Interviewer: The target is a ribonuclease H family protein from Eubacteriales, with this sequence: MYKVYTDGAYSPRKDVGGIGFIILNDKGSVVAEFNKSYTNTTNQRMEQMAVIQALKSITVPSEIEVYSDSAYVVETYNSGWKRNCNNDLWTTIDLLLKFHKSVKFIHVRGHNGDDLNERCDRNARAAVERSSYIKPNVFKL

The starting minibinder is: QLTPEEALEVARNFLKQEPDMSIDEILKDHEDFFVKMFRKVYPKGTSDKTIKKKFKEFAKEFKKQ

Computed backbone of the complex, before any changes:
């Protein structure tokens, strides 16, 4: 079982997006942490891409809980919100869900994951600012 | 879980979504994931060396497009 925190960020002024994720094992230890920047994107796409990158980093079919403050991502899976756009990313998430044993989306309010939610947010914003990047320690879980 | 066709679709989608990653970066950071996807496409008993070679060929061909 893994717990995954994801966050997406986008600066309209810079026209740069960023993602961050943190993965915990069943003992509560951080086993992966990552950020990356993207161009030609949107806030909504960055929320989706953060999930994609985190789920892909878990290479063994697993039980996963994804903690996200994105109503866009969480409600699409939990409440069946209509998928009017970004279906290239929805299709990718759907396939990653099929690859894993189970994936649950859990909505968190800002700061509800406290240290980890804030850390993930800082990592995503750091990628947008191009100020620091986290070299992945463990991508192959 | 995934069919061979679905595993290839995941690989194509990732490459499309990461246009700035070189093949070397992809192999360094994501090789195990792609090997597991590609293993579903090839016969049982296909060696990991062969699977990695097939992934490299797939990624190179994709980037020419």
């Amino acid at each position: 079982m893994y717990k995954v925190y994801t966050d997406g960020a986008y600066s309209p002024r810079k026209d740069v997006g960023g993602i961050g994720f943190i993965i915990l094992n069943d003992k509560g230890s951080v086993v992966a942490e990552f950020n990356k920047s993207y161009t030609n994107t949107t806030n909504q796409r960055m929320e989706q891409m953060a999930v994609i990158q985190a789920l892909k980093s878990i290479t063994v079919p697993s039980e996963i809980e994804v903690y996200s403050d994105s109503a866009y991502v969480v409600e699409t899976y939990n409440s069946g919100w209509k998928r009017n756009c970004n279906n290239d990313l929805w299709t990718t998430i759907d396939l990653l869900l099929k690859f894993h044993k189970s994936v649950k989306f859990i909505h968190v309010r800002g700061h509800n994951g406290d240290d980890l939610n804030e850390r993930c947010d800082r990592n995503a914003r750091a990628a947008v600012e191009r100020s620091s990047y986290i070299k992945p320690n463990v991508f192959k879980l | 879980q995934l069919t061979p066709e679905e595993a290839l679709e995941v690989a194509r989608n990732f490459l499309k979504q990461e246009p700035d990653m070189s093949i070397d970066e992809i192999l360094k950071d994501h090789e195990d994931f792609f090997v597991k996807m590609f293993r579903k496409v090839y016969p049982k008993g296909t060696s990991d060396k062969t699977i990695k070679k097939k992934f490299k060929e797939f990624a190179k061909e994709f980037k020419k497009q």

Every structure and outcome here is computed, and none is measured.

What does the swap D32K, in the binder's second helix, do?

Designer: It brings a large predicted gain. D32 only grazes the target's T59, whereas lysine reaches the target's C-terminal tail and hydrogen bonds to the backbone of K140. The binder's K36 also shifts from the target's T59 to F99. Trading an acid for a base may suit that tail, though the new bond need not be the whole explanation. This design becomes the parent, the best so far, on which further swaps are made.

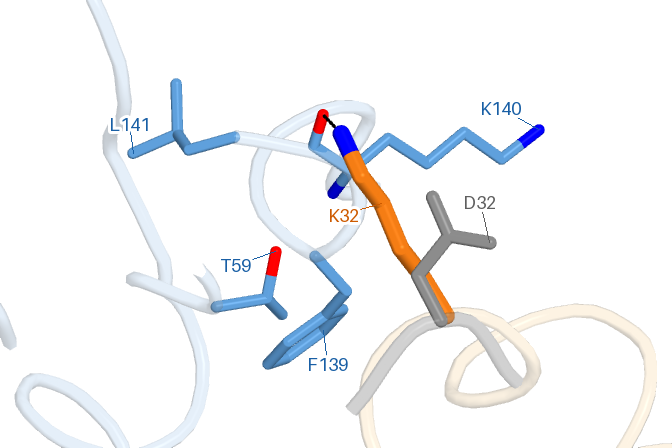
D32K beside target residues T59, F139, K140 and L141, with the old side chain gray, the new one orange and the target's residues blue. Here and below, any dashes link polar atoms that lie close in one sampled model; only those that persist from model to model count as bonds in the text.

Interviewer: And E6V, in the first helix?

Designer: It is predicted to bind far worse. The binder's E6 lies against the target's L95 and K98 and forms a salt bridge with that lysine. Valine is short and uncharged, so it cannot make the bridge. The variant has no reliable modelled placement, leaving its contacts unknown. E6 stays.

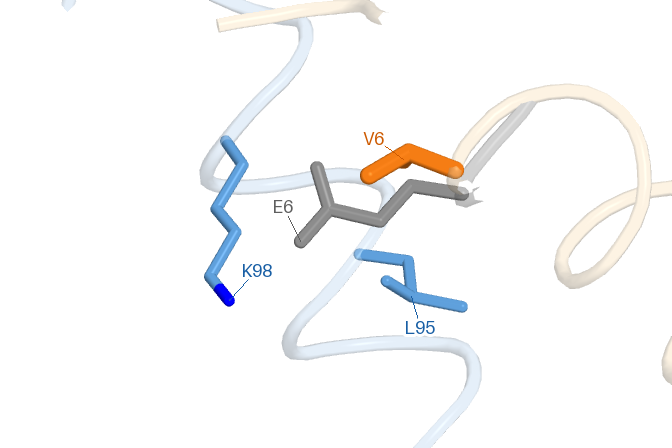
E6V with target residues L95 and K98.

Interviewer: What about L2P, near the binder's N-terminus?

Designer: That is a large predicted loss. Leucine nestles against the target's L95, K98 and F99, while the compact proline ring keeps K98 and F99 but misses L95. The binder's Q1 gains hydrogen bonds to the target's backbone and its K36 returns to T59, without making up the difference. I infer that leucine's reach across this greasy patch matters.

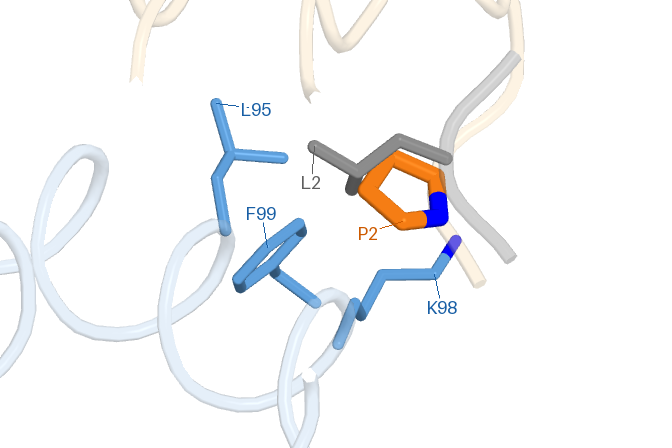
L2P with target residues L95, K98 and F99.

Interviewer: How do F14I and H30N fare together?

Designer: The pair is predicted to bind better. Both positions, in the first and second helices, face the target's K56. Isoleucine rests against it as phenylalanine does. Asparagine keeps histidine's hydrogen bond and also fits snugly against the lysine. Smaller neighbours may accommodate K56 more comfortably, but neither swap is tested alone, so the credit cannot be divided. Both enter the parent.

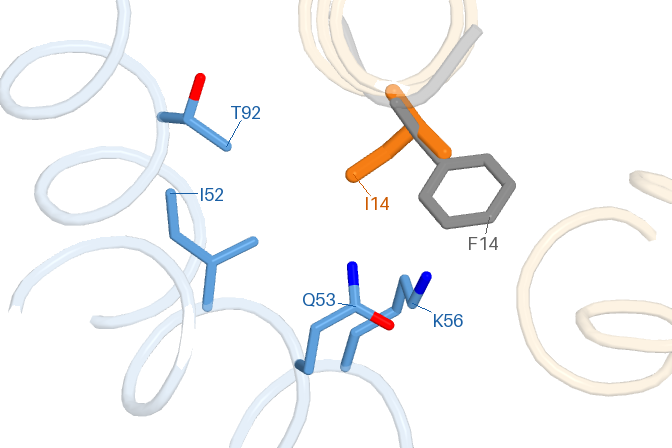
F14I with target residues I52, Q53, K56 and T92.

Interviewer: What happens with Q1W, at the tip of the chain?

Designer: The prediction is a loss. Glutamine just brushes the target's K98, and with tryptophan the two backbones form a hydrogen bond. That bond does not use the large ring, which finds no steady contact of its own. The contacts do not explain the drop, and Q1 remains.

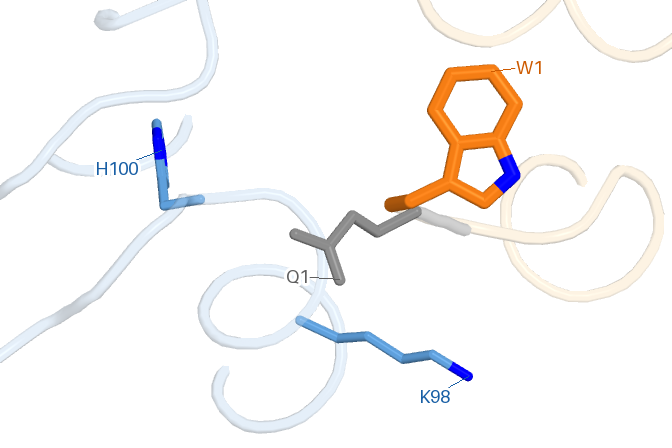
Q1W with target residues K98 and H100.

Interviewer: And F33M, in the second helix?

Designer: This design is predicted to bind worse than the parent. Phenylalanine sits against the target's K56 and L96. Methionine keeps K56 and reaches T59 and F99, but gives up L96. A flexible chain may fill this spot less well than a flat, rigid ring, so F33 is kept.

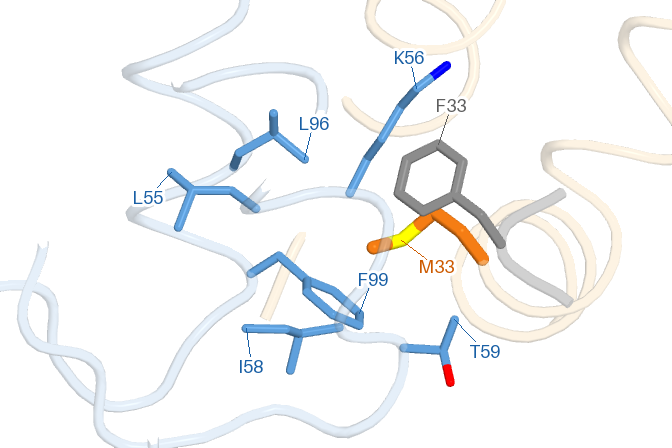
F33M with target residues L55, K56, I58, T59, L96 and F99.

Interviewer: What comes of pairing N13F with Q17R in the first helix?

Designer: A large predicted loss. In the parent, both residues hydrogen bond to the target's T92, and Q17 also leans on M49 and L89. Phenylalanine spreads over M49, I52, L89 and T92 but cannot keep the hydrogen bond, while arginine brings its positive charge close to the target's R45. The binder's E18 also loses its hold on the target's Y38, although binder F33 picks up F99. Repulsion and lost polar contacts are plausible causes, but neither swap can be blamed alone. Both are dropped.

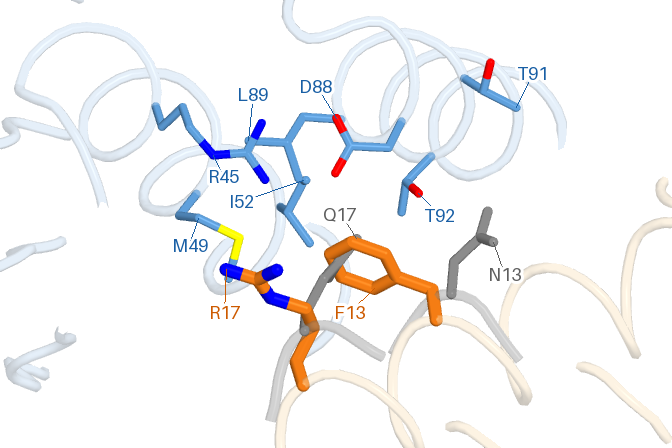
N13F and Q17R with target residues R45, M49, I52, D88, L89, T91 and T92.

Interviewer: How does F33W do?

Designer: It is predicted to bind much worse. Tryptophan keeps phenylalanine's contacts with the target's K56 and L96 and adds T59 and F99, while the binder's K32 loses touch with T59. The bigger ring may crowd its neighbours. Methionine also spreads to T59 and F99 with a predicted loss, so fit seems to matter more here than touching extra residues.

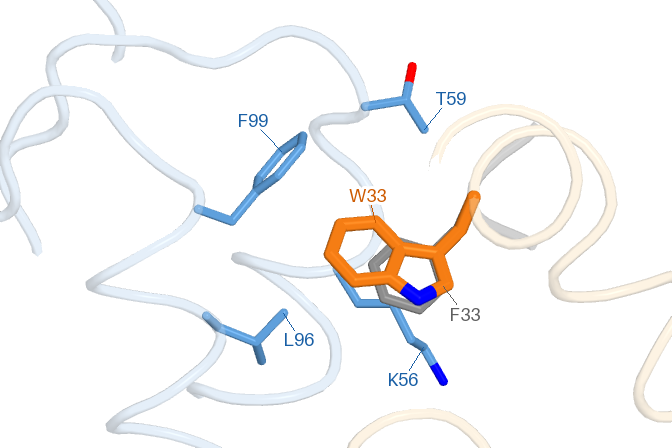
F33W with target residues K56, T59, L96 and F99.

Interviewer: What about E6L?

Designer: Again the predicted loss is large. Leucine might seem a natural partner for the target's L95, but it cannot replace glutamate's salt bridge to K98, and the complex cannot be modelled with confidence. Since valine and leucine fare alike, I infer that the charge matters, and E6 is retained.

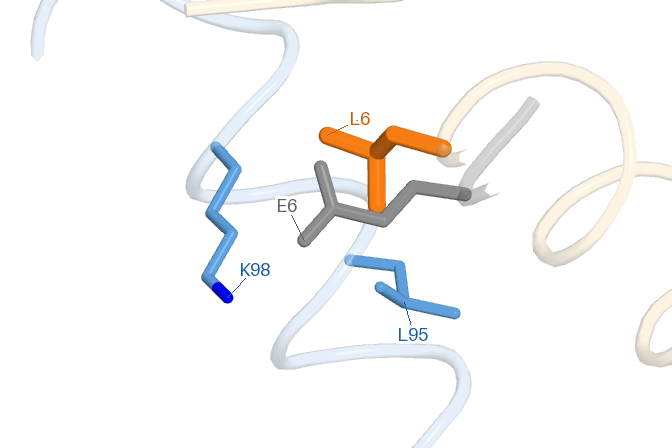
E6L with target residues L95 and K98.

Interviewer: And the two loop swaps L2K and D20N together?

Designer: They are predicted to bind far worse, with no dependable arrangement on the target. The parent's L2 covers the target's L95, K98 and F99, while its D20 only skims T39. Lysine would put a positive charge on a greasy patch beside K98, and asparagine removes a negative charge. The proline result makes position 2 a suspect, but this design cannot separate the two swaps. Neither is kept.

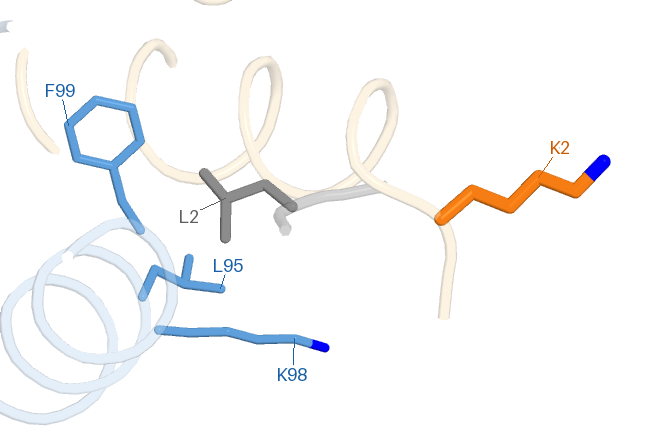
L2K, with the variant laid onto the earlier design's pose, beside target residues L95, K98 and F99.

Interviewer: What does D29E do in the second helix?

Designer: It gives a predicted gain. Aspartate has no lasting contact with the target, but glutamate, one carbon longer, lies along the target's K36 and forms a salt bridge with it. The charge is unchanged, so reach is the likely benefit. Elsewhere, the binder's V10 meets the target's L96, and its D20 hydrogen bonds to T39. E29 joins the parent.

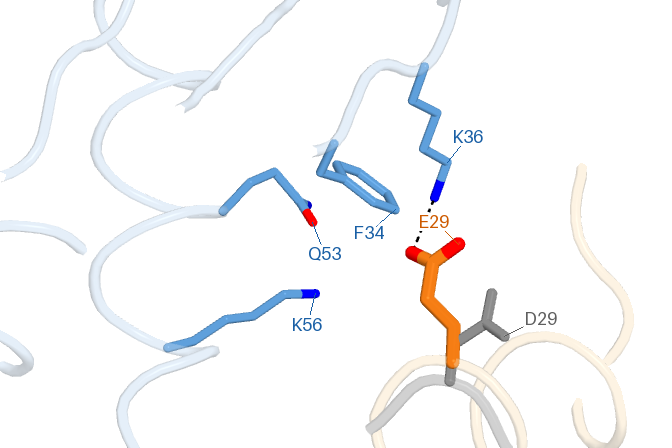
D29E with target residues F34, K36, Q53 and K56.

Interviewer: How about E9I, in the first helix?

Designer: Predicted binding is about the same. Either side chain rests on the target's L95, so this contact does not appear to need a charge. Hydrogen bonds from the binder's Q1, E18 and D20 to the target's K98, Q53 and T39 disappear, with little net effect. The parent keeps E9.

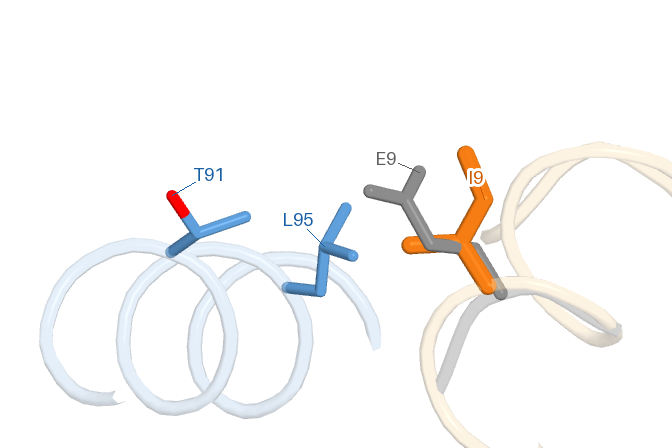
E9I with target residues T91 and L95.

Interviewer: And M21W, in the loop between the first two helices?

Designer: The predicted loss is large. Methionine makes only glancing contact with the target's K36, whereas tryptophan presses against it, and the binder's E29 loses its salt bridge to that same lysine. The contacts from binder V10 to L96 and from binder E18 to Q53 go too. The bulky ring probably disturbs the polar network around the target's K36, so M21 stays.

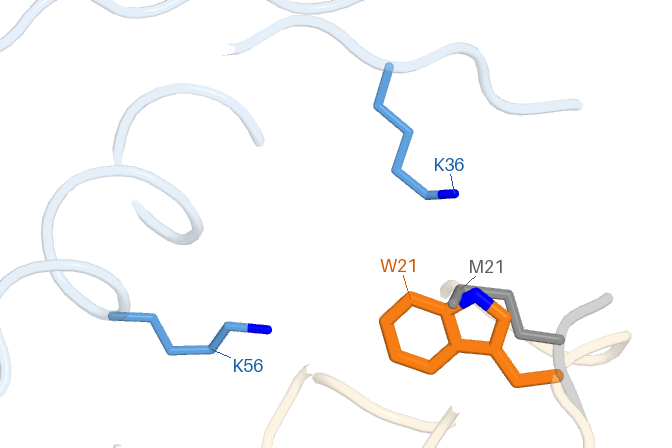
M21W with target residues K36 and K56.

Interviewer: What happens with Q17M?

Designer: There is no clear predicted change. Methionine keeps glutamine's contacts with the target's M49 and L89, adds I52, and gives up the hydrogen bond to T92. Extra hydrophobic contact may offset the lost bond. It also suggests that losing this particular bond is not enough to explain the result for N13F with Q17R. Q17 remains.

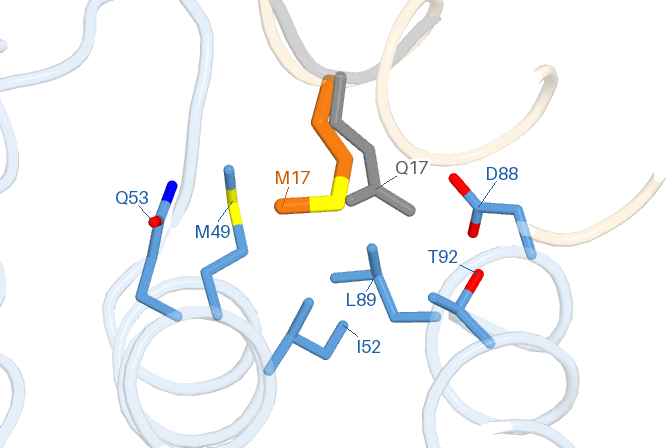
Q17M with target residues M49, I52, Q53, D88, L89 and T92.

Interviewer: And Q1D?

Designer: It is predicted to bind about as well as the parent. In the current parent, Q1 makes a backbone hydrogen bond with the target's K98. Aspartate merely brushes K98 and F99, forming no salt bridge, while the binder's K40 settles against F99. Taken with the tryptophan result, this suggests that the backbone bond counts for little. The swap is not kept.

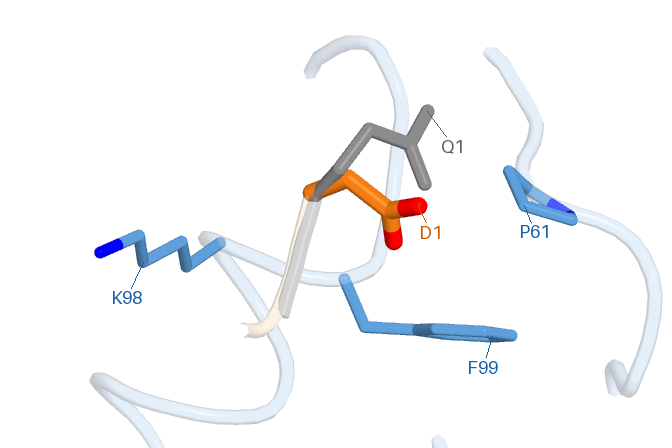
Q1D with target residues P61, K98 and F99.

Interviewer: What about F55I, in the third helix?

Designer: This design is predicted to bind better. Neither side chain has a steady contact with the target. The changes appear in the binder's loop, where D20 now nestles against the target's T39 and hydrogen bonds to its backbone, and M21 rests on the target's K36. Altered packing within the binder may reposition that loop, though this is only an inference. The swap is kept.

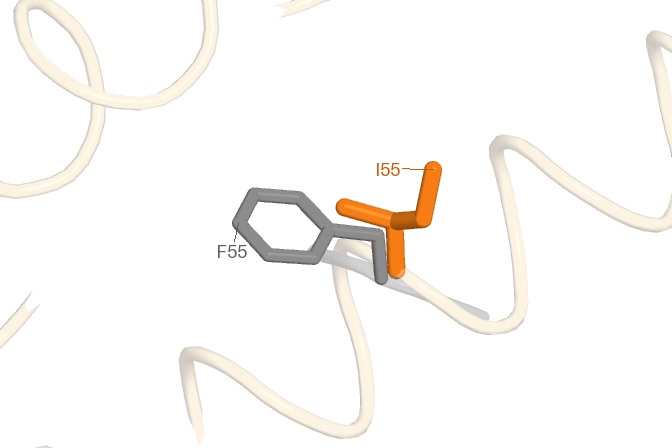
F55I, with no target residue close enough to be drawn.

Interviewer: Which design comes out best overall?

Designer: The one carrying F14I, D29E, H30N, D32K and F55I. It is predicted to bind far better than the start, and its interface is modelled with confidence. Its sequence is: QLTPEEALEVARNILKQEPDMSIDEILKENEKFFVKMFRKVYPKGTSDKTIKKKIKEFAKEFKKQ

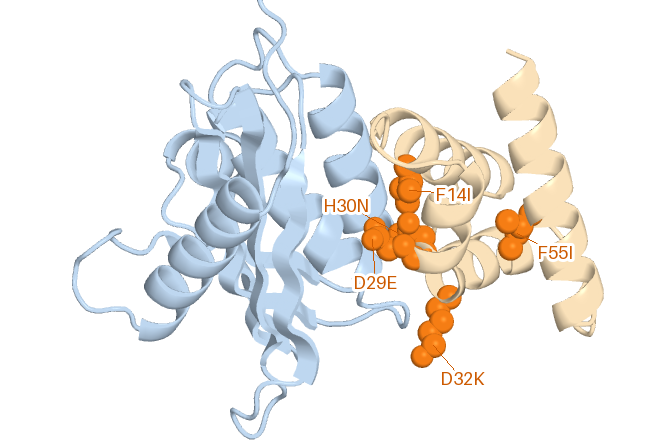
The whole final complex, with the target pale blue, the binder pale orange and the side chains that differ from the start as orange spheres.

Interviewer: So what does this target want from a binder?

Designer: The predictions favor hydrophobic cover for the target's L95, L96 and F99, supplied by the binder's L2, V10, F33 and M37, with leucine preferred at 2 and phenylalanine at 33. They also favor acids that reach the target's lysines: binder E6 for K98, and binder E18 and E29 for K36.

Around the target's K56, the favored pair is binder I14 and N30. The binder's N13 and Q17 hydrogen bond to T92, and its D20 to T39, though methionine does about as well at 17. Lysine is favored over aspartate at 32, even though its tail contact is not a steady feature of the final model, and isoleucine at 55 seems to help indirectly. Position 9 tolerates isoleucine, and position 1 aspartate.

The predictions argue against valine or leucine at 6, proline at 2, methionine at 33, and tryptophan at 1, 21 or 33. They also disfavor the pairs N13F with Q17R and L2K with D20N, each of which would bring a positive charge near one on the target. Added bulk is not favored simply because it touches more of the surface.